# A minibinder on the strands and loops of a bacterial cupin

The surface this binder covers is a patch of beta strands and neighbouring loops, where charged side chains mix with prolines and aromatic rings. It belongs to a bacterial (S)-ureidoglycine aminohydrolase cupin domain-containing protein.

The target sequence, possibly one domain of the protein: MSYDPSIRVIKASEHDALPWERIPAPEGDPRPPEDEVVAFRSGDGRFSFGLWRRDAETGPMNLPYHEIAVIIEGEVEVTEEDGTVHRIGPGDVLITPKGSRATWRALSPVKKFWAVYKEA

The starting minibinder, 63 residues long: GLLVSRENIKKALKYYMDKEEYRKLSVEEAFLELAVKFRAFSSDERLEVMRELVKEIKEEQKQ

The predicted pose of the binder on its target:
């Protein structure tokens, strides 16, 4: 009985003041840490939405869940296993269904909105 | 990618299974929570370790 249907707004001007959680790289990994905010999580936990940011880096994408992301800041090249390259920047929507595999090459620091569905 | 210790990954899975702000999670649901949390560092090796730990925890639950 703790469901709260109140409407919430995150203003673009307020992003820096959000309660970002820093997720450090594993020991010995020189890549930059990522920051994440989980802004909403459904009661059953299957849907969650938030913001993410990270300095430029290159690394693998291997998703055991569905994700849709909107780039807010930065430029990224996403390269699929067959060599197809997608260049994405502010306003673009990246759709990575469960099982997607690619290489993420951020050309700049990146900030994105993300939504995840955790299909069991 | 570099591996985080298997023991710490197992503790993280159990943490998500018991986290008070969530309803009780199965080990499969905790696997997905952890995978989302560490998405940028989820190498094939790490995901495989996580899948092995899911099986191990499920076997422990049968006792």
């Amino acid at each position: 009985m703790s469901y709260d249907p109140s409407i919430r707004v995150i203003k673009a001007s307020e992003h820096d003041a959000l309660p970002w959680e820093r997720i450090p790289a594993p020991e010995g990994d020189p890549r930059p840490p990522e920051d994440e905010v989980v802004a909403f999580r459904s009661g059953d936990g299957r849907f969650s939405f938030g913001l993410w940011r990270r300095d430029a880096e290159t690394g693998p994408m291997n998703l055991p869940y569905h994700e849709i992301a909107v780039i807010i800041e930065g430029e990224v090249e996403v390269t699929e296993e067959d060599g197809t390259v997608h260049r994405i920047g502010p306003g673009d929507v990246l759709i990575t269904p469960k099982g997607s595999r690619a290489t993420w090459r951020a050309l700049s620091p990146v900030k994105k909105f993300w939504a995840v569905y955790k299909e069991a | 990618g570099l591996l985080v210790s298997r023991e710490n990954i197992k503790k993280a899975l159990k943490y998500y299974m018991d986290k008070e702000e969530y309803r009780k999670l199965s080990v499969e649901e905790a696997f997905l929570e952890l995978a989302v949390k560490f998405r940028a560092f989820s190498s094939d090796e790490r995901l495989e370790v996580m899948r092995e730990l899911v099986k191990e925890i499920k076997e422990e639950q049968k006792q």

All structures and binding outcomes here are predictions, with no affinity measurements behind them. In each round, a script mutates the reference, meaning the best design so far.

## Helix 2 and the loop that follows

Problem: In round 1, what does Lys37Met do in the binder's second helix?

Solution: The modelled interaction gets weaker, so the starting design remains the reference. Neither version can be placed reliably on the target, leaving no contacts to explain the difference.

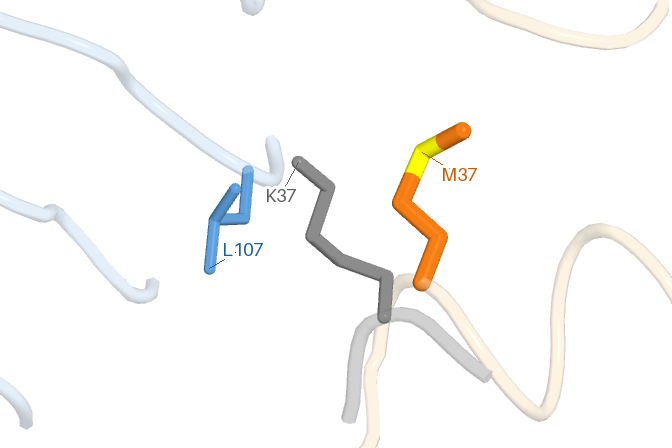
Lys37Met near target Leu107, with the old binder laid onto the new pose, the old side chain gray, the new one orange and target residues blue. The close-ups each come from a single predicted structure, whose polar contacts are dashed; the discussion ignores those that don't recur across predictions.

Problem: What about Phe38Tyr+Ala40Thr, in the loop after helix 2?

Solution: The pair is predicted to stabilize the complex greatly and becomes the reference. The binder now has a well-defined position. Its Tyr38 rests against target Ile23, while Thr40 hydrogen-bonds to target Arg54 and, through its backbone, to Arg31. Each mutation adds a hydroxyl group, which may suit this partly polar surface, but neither can be credited alone.

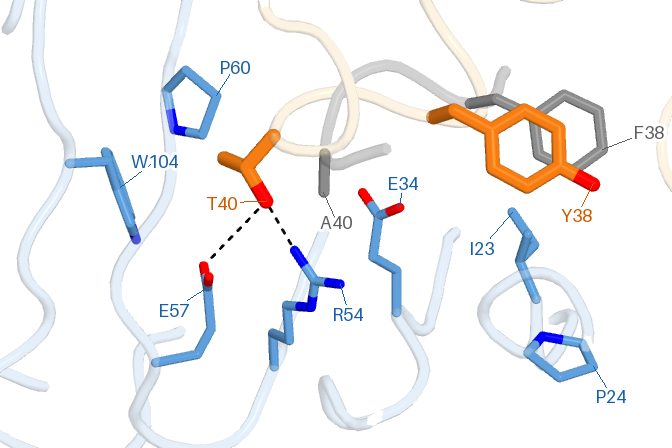
Phe38Tyr+Ala40Thr, with target residues including Ile23, Pro24, Glu34 and Arg54.

Problem: How does helix 2 respond to Glu33Gln?

Solution: The modelled interaction gets much weaker. Binder Glu33 forms salt bridges with target Arg41 and Lys118, whereas the glutamine variant has no dependable placement. Glutamine is about the same size but neutral, which suggests that the charge matters.

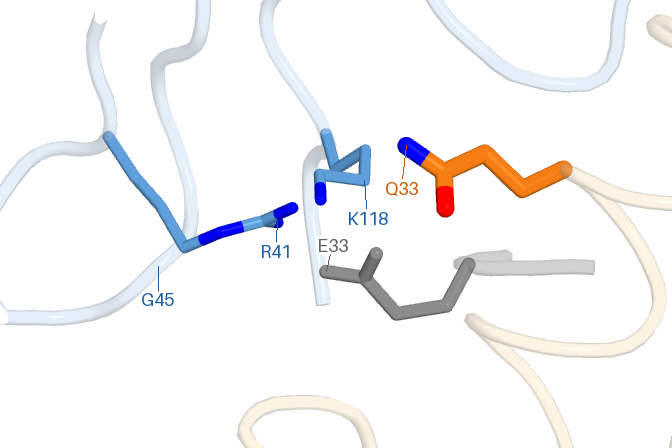
Glu33Gln laid onto the earlier pose, with target Arg41, Gly45 and Lys118.

## Across the helices and loops

Problem: What follows from Tyr16Trp+Leu47Phe, in helices 1 and 3?

Solution: A large destabilization is predicted. Binder Tyr16 hydrogen-bonds to target Glu21, while tryptophan, lacking the hydroxyl, simply lies against Glu21, Ile23 and Pro24. Phe47 keeps leucine's contact with target Pro64 but loses Asn62. Salt bridges from binder Lys37 to target Glu21 and from binder Arg46 to target Asp29 also disappear. Either larger side chain could be disturbing the fit.

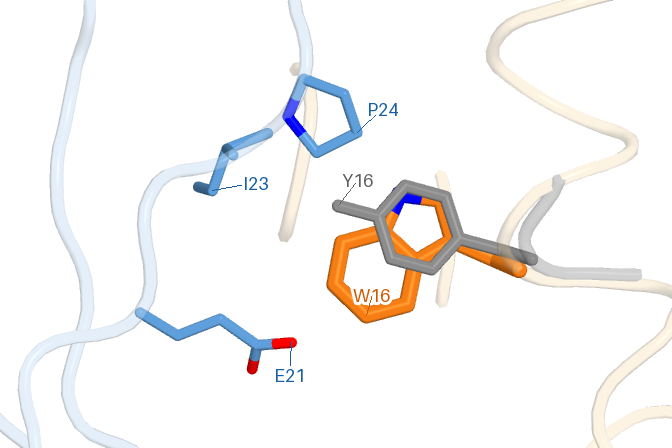
Tyr16Trp beside target Glu21, Ile23 and Pro24.

Problem: How does Lys37Gly+Phe41Tyr fare, spanning helix 2 and the following loop?

Solution: It makes the modelled interaction far weaker. In the reference, Lys37 pairs with target Glu21 and Glu36 and touches Ile23, and Phe41 meets target Pro26. The variant's position is uncertain. Glycine removes a charge and tends to loosen helices, though the tyrosine may share responsibility.

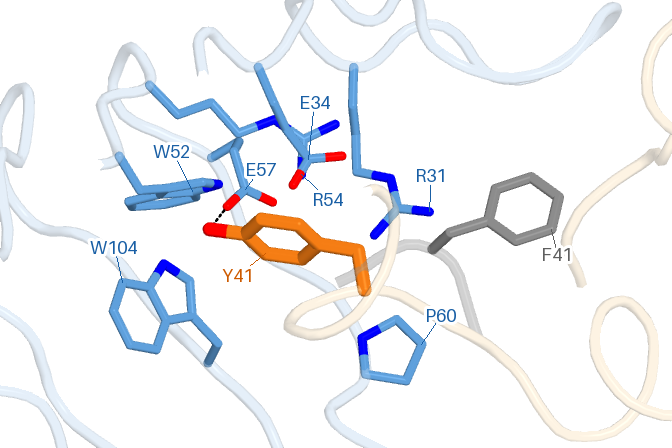
Phe41Tyr, with target residues including Arg31, Trp52, Arg54 and Pro60.

Problem: What does Thr40Arg do in that loop?

Solution: It is predicted to destabilize the complex sharply. Arginine keeps the backbone hydrogen bond to target Arg31, adds one to Glu34 and touches Trp52. However, it loses threonine's bond to target Arg54 and brings a positive charge near Lys112. Binder Asn8 also lets go of target Glu27. Repulsion and extra bulk plausibly outweigh the new contacts.

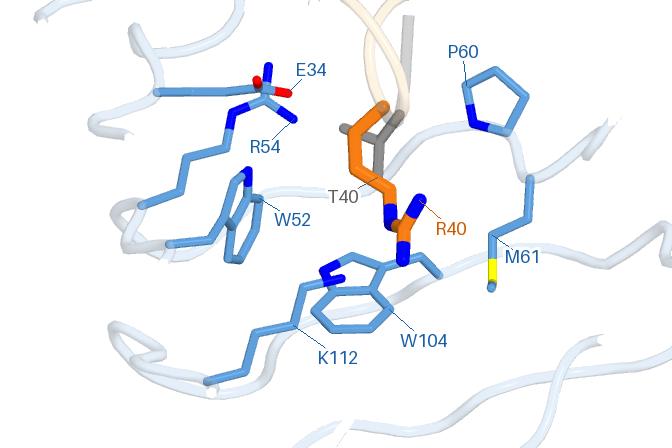
Thr40Arg, with target residues including Glu34, Trp52, Arg54 and Lys112.

Problem: Back in helix 2, what is the effect of Lys37Val?

Solution: The modelled interaction becomes much weaker, and the binder's placement is unclear. Short, neutral valine cannot replace lysine's salt bridges to target Glu21 and Glu36, a likely reason for the drop.

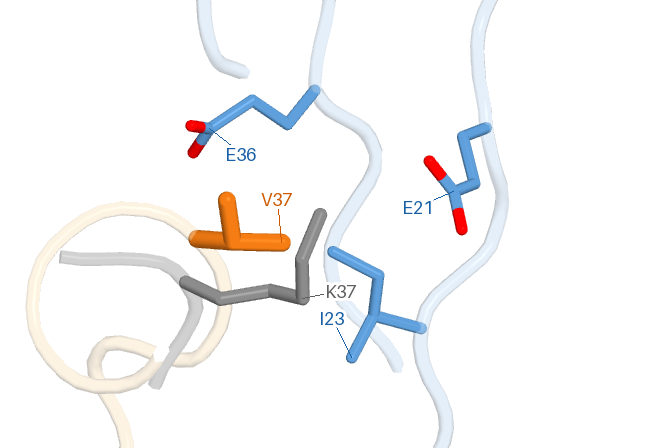
Lys37Val beside target Glu21, Ile23 and Glu36.

Problem: And Lys37Phe, at the same position?

Solution: Strong destabilization is predicted, again without a trustworthy arrangement. A ring might cover target Ile23, but it offers the nearby glutamates no countercharge. Every replacement tried here removes the positive charge, which points to that charge as the useful feature.

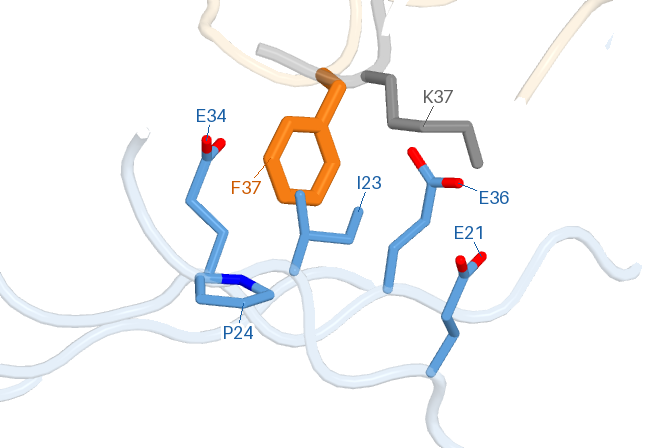
Lys37Phe laid onto the earlier pose, with target residues including Glu21, Ile23 and Glu36.

Problem: What happens with Arg46Ser in helix 3?

Solution: The modelled interaction weakens greatly. Binder Arg46 forms a salt bridge with target Asp29, although it also sits near the positive Arg31. Serine makes no lasting contact, and binder Asn8 loses target Glu27. Relieving the repulsion apparently does not make up for leaving this position without a partner.

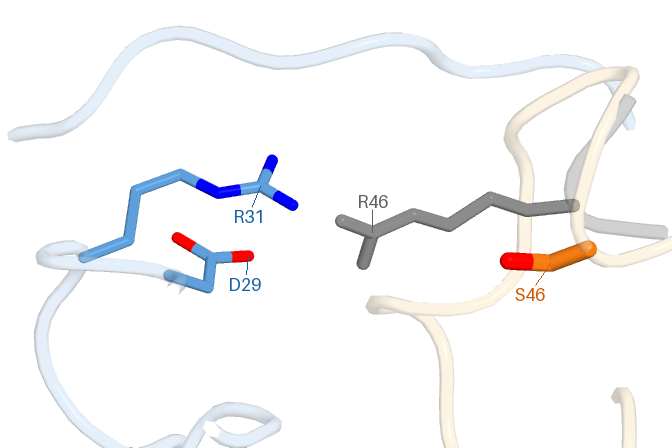
Arg46Ser beside target Asp29 and Arg31.

Problem: How does Glu33Asp+Ala35Arg play out in helix 2?

Solution: Together they are predicted to destabilize the complex severely. The reference has Glu33 paired with target Arg41 and Lys118, and Ala35 tucked against target Pro64 and Tyr65. The variant cannot be positioned reliably. Aspartate may be too short or arginine too bulky, but this round cannot separate them.

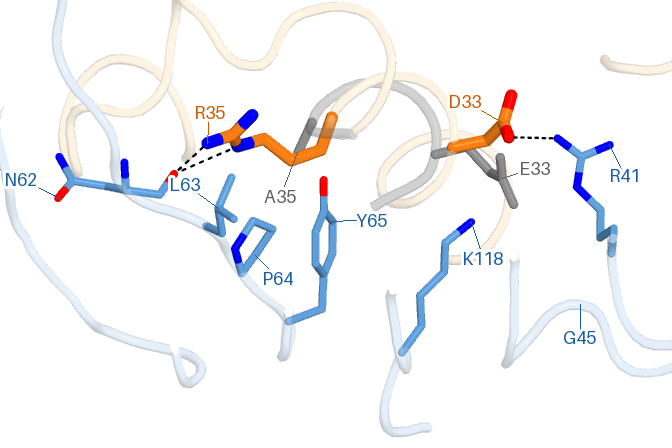
Glu33Asp+Ala35Arg, with target residues including Arg41, Pro64, Tyr65 and Lys118.

Problem: What does Val4Ser change in the binder's N-terminal loop?

Solution: The modelled interaction ends up far weaker. Valine leans on target Asp29, while serine only grazes Glu27. Binder Asn8 and Ala12 lose target Glu27 and Pro26, respectively, and contacts appear elsewhere, including binder Tyr22 with target Arg41. Valine's branched side chain may help seat helix 1 against the target loop.

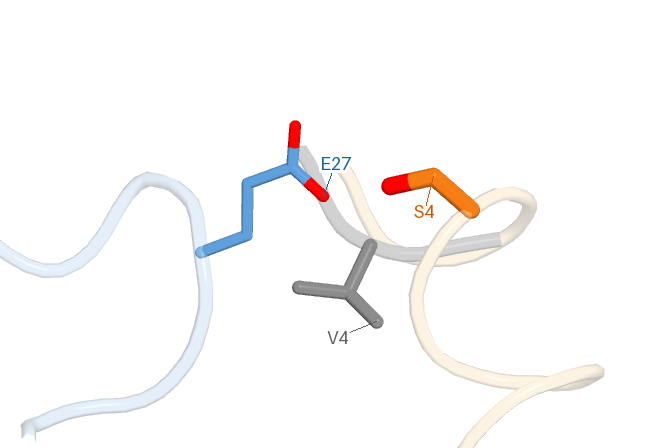
Val4Ser near target Glu27, with the old binder laid onto the new pose.

Problem: What comes of Phe41Met+Ser43Ile, in the loop before helix 3?

Solution: The prediction is a much less stable complex. Binder Phe41 and Ser43 lie against target Pro26 and Pro60, respectively, but the variant has no clear placement. Aromatic rings often stack well on proline, and isoleucine could crowd serine's space, so either mutation may contribute.

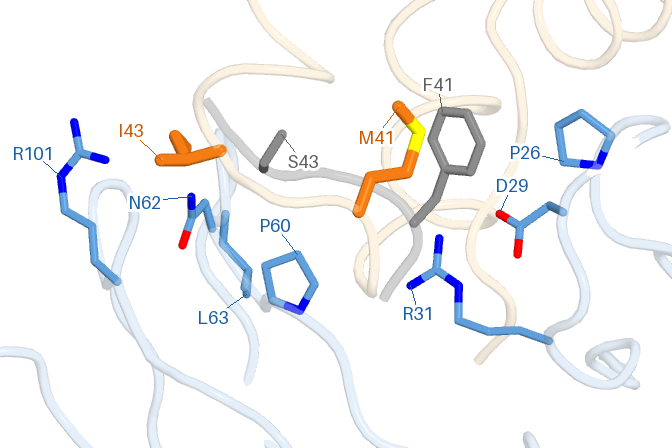
Phe41Met+Ser43Ile laid onto the earlier pose, with target residues including Pro26, Pro60 and Asn62.

Problem: Where does Asn8His+Glu33Tyr, in helices 1 and 2, lead?

Solution: It leads to a far weaker modelled interaction, with the binder's position unresolved. In the reference, Asn8 hydrogen-bonds to the backbone of target Glu27, and Glu33 supplies its salt bridges. Losing that charge fits the Glu33Gln result, while histidine's own effect is unknown.

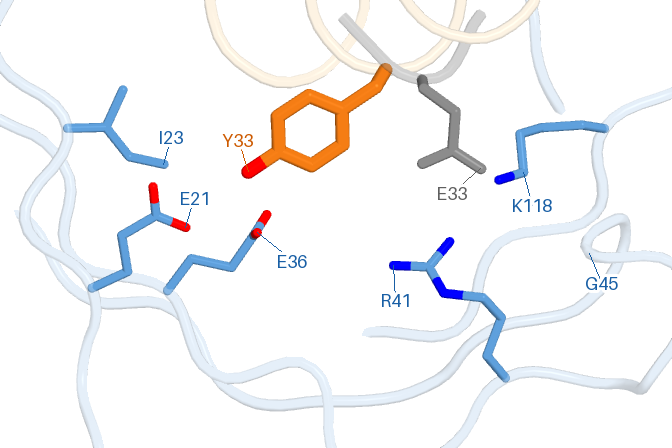
Glu33Tyr laid onto the earlier pose, with target residues including Arg41, Gly45 and Lys118.

## Around the start of helix 3

Problem: What does Ser43Asp+Asp44Glu do where the loop enters helix 3?

Solution: Predicted stability is essentially unchanged, so the round 2 design stays the reference. Binder position 43 still touches target Pro60. Glu44 keeps the salt bridge to target Arg101 but drops the hydrogen bond to Asn62, and binder Arg39 loses target Trp114. The preserved charge pair may explain the tolerance.

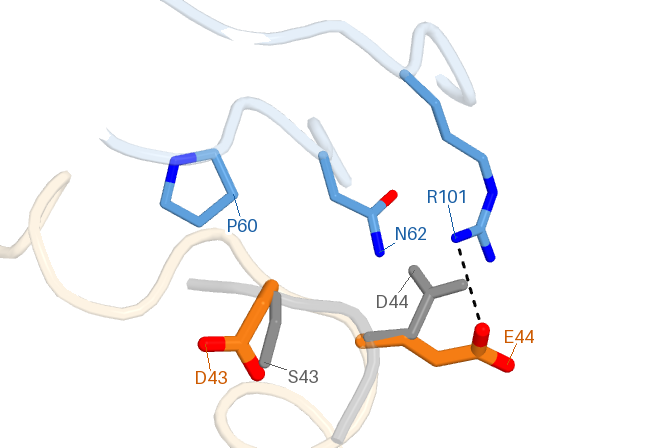
Ser43Asp+Asp44Glu beside target Pro60, Asn62 and Arg101.

Problem: How does the neighbouring loop mutation Ser42Leu fare?

Solution: The modelled interaction gets stronger, and Leu42 is carried forward. Serine only brushes target Pro60 and Asn62. Leucine settles against target Met61 and makes a main-chain hydrogen bond with the backbone of Asn62, so hydrophobic packing may hold the loop against this strand. Elsewhere, binder Ala35 gains a backbone hydrogen bond to target Tyr65, while binder Arg39 loses target Glu36 and Trp114.

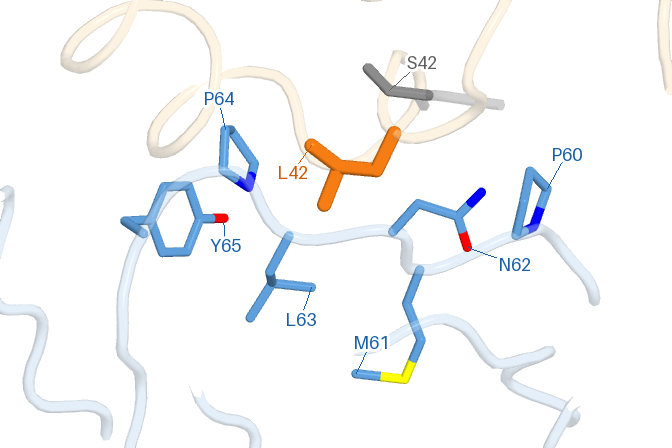
Ser42Leu beside the target stretch from Pro60 to Tyr65.

Problem: With Leu42 in place, what does Arg46Glu do?

Solution: It is predicted to stabilize the complex and joins the reference. The salt bridge to target Asp29 gives way to one with Arg31, turning a like-charged neighbour into a partner. Binder Leu3, Ala12 and Tyr15 also pick up target Arg31, Pro26 and Pro24, respectively. Alongside Arg46Ser, this suggests that the position benefits from a salt bridge, with glutamate the better match.

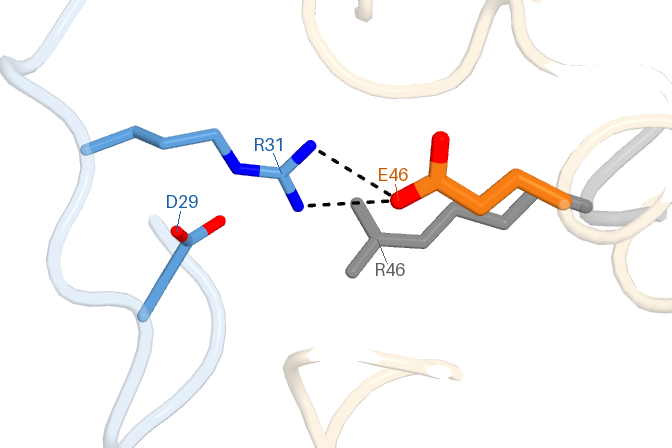
Arg46Glu beside target Asp29 and Arg31.

## Near the target's prolines and tryptophans

Problem: What is the effect of Tyr15Phe+Arg39Lys, in helix 1 and the loop after helix 2?

Solution: The modelled interaction gets weaker. Phe15 fails to keep tyrosine's contact with target Pro24. Lys39 retains target Glu34 and Trp52 and is no longer close to the positive Lys112, but it lacks arginine's salt bridge to Glu67 and contact with Trp114. Arginine's longer reach and flat tip may suit this site, though neither mutation is tested alone.

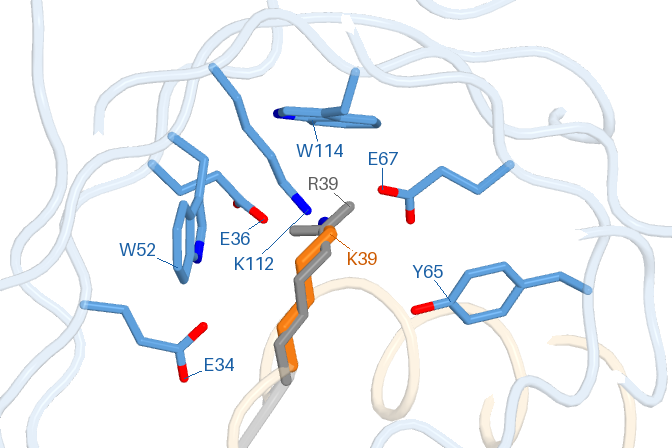
Arg39Lys, with target residues including Glu34, Trp52, Glu67 and Trp114.

Problem: What does Phe31Leu do in helix 2?

Solution: It is predicted to destabilize the complex, so the reference stands. Phenylalanine reaches target Pro64, while the smaller leucine finds no consistent partner. Binder Ala35 takes up contact with that proline, but Thr40 loses its hydrogen bonds to target Glu34 and Arg54, suggesting a wider shift in fit.

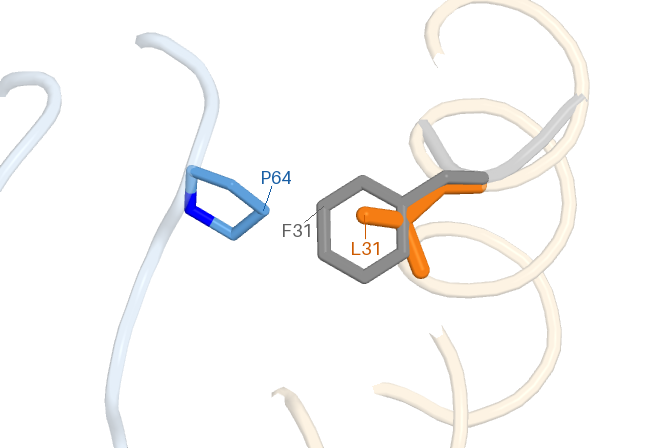
Phe31Leu beside target Pro64.

## The whole interface

The best design carries Phe38Tyr+Ala40Thr+Ser42Leu+Arg46Glu. Its modelled interaction is far stronger than that of the starting design, and its interface is predicted with confidence.

Its sequence: GLLVSRENIKKALKYYMDKEEYRKLSVEEAFLELAVKYRTFLSDEELEVMRELVKEIKEEQKQ

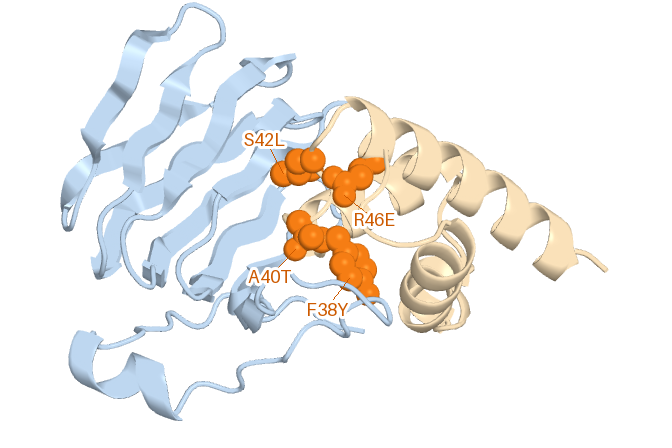
The final complex, with the target pale blue, the binder pale orange and side chains that differ from the start as orange spheres.

The predictions favor a binder whose central loop fits closely to the target. That means Tyr38 against target Ile23 and the Pro24 backbone, compact, polar Thr40 bonding to target Glu34 and Arg54, and hydrophobic Leu42 against target Met61.

Around that loop, they favor matched charges: binder Glu33 for target Arg41 and Lys118, Lys37 for target Glu21 and Glu36, an acidic residue at 44 for target Arg101, and Glu46 for target Arg31. Nonpolar Val4 and aromatic Phe31 cover target Pro26 and Pro64. Binder Tyr16, Arg39 and Phe41 also look worth keeping, though they are changed only in pairs.

The changes to avoid, according to these models, are neutralizing binder positions 33, 37 or 46, placing a large positive side chain at 40, and shrinking the side chains at 4 or 31.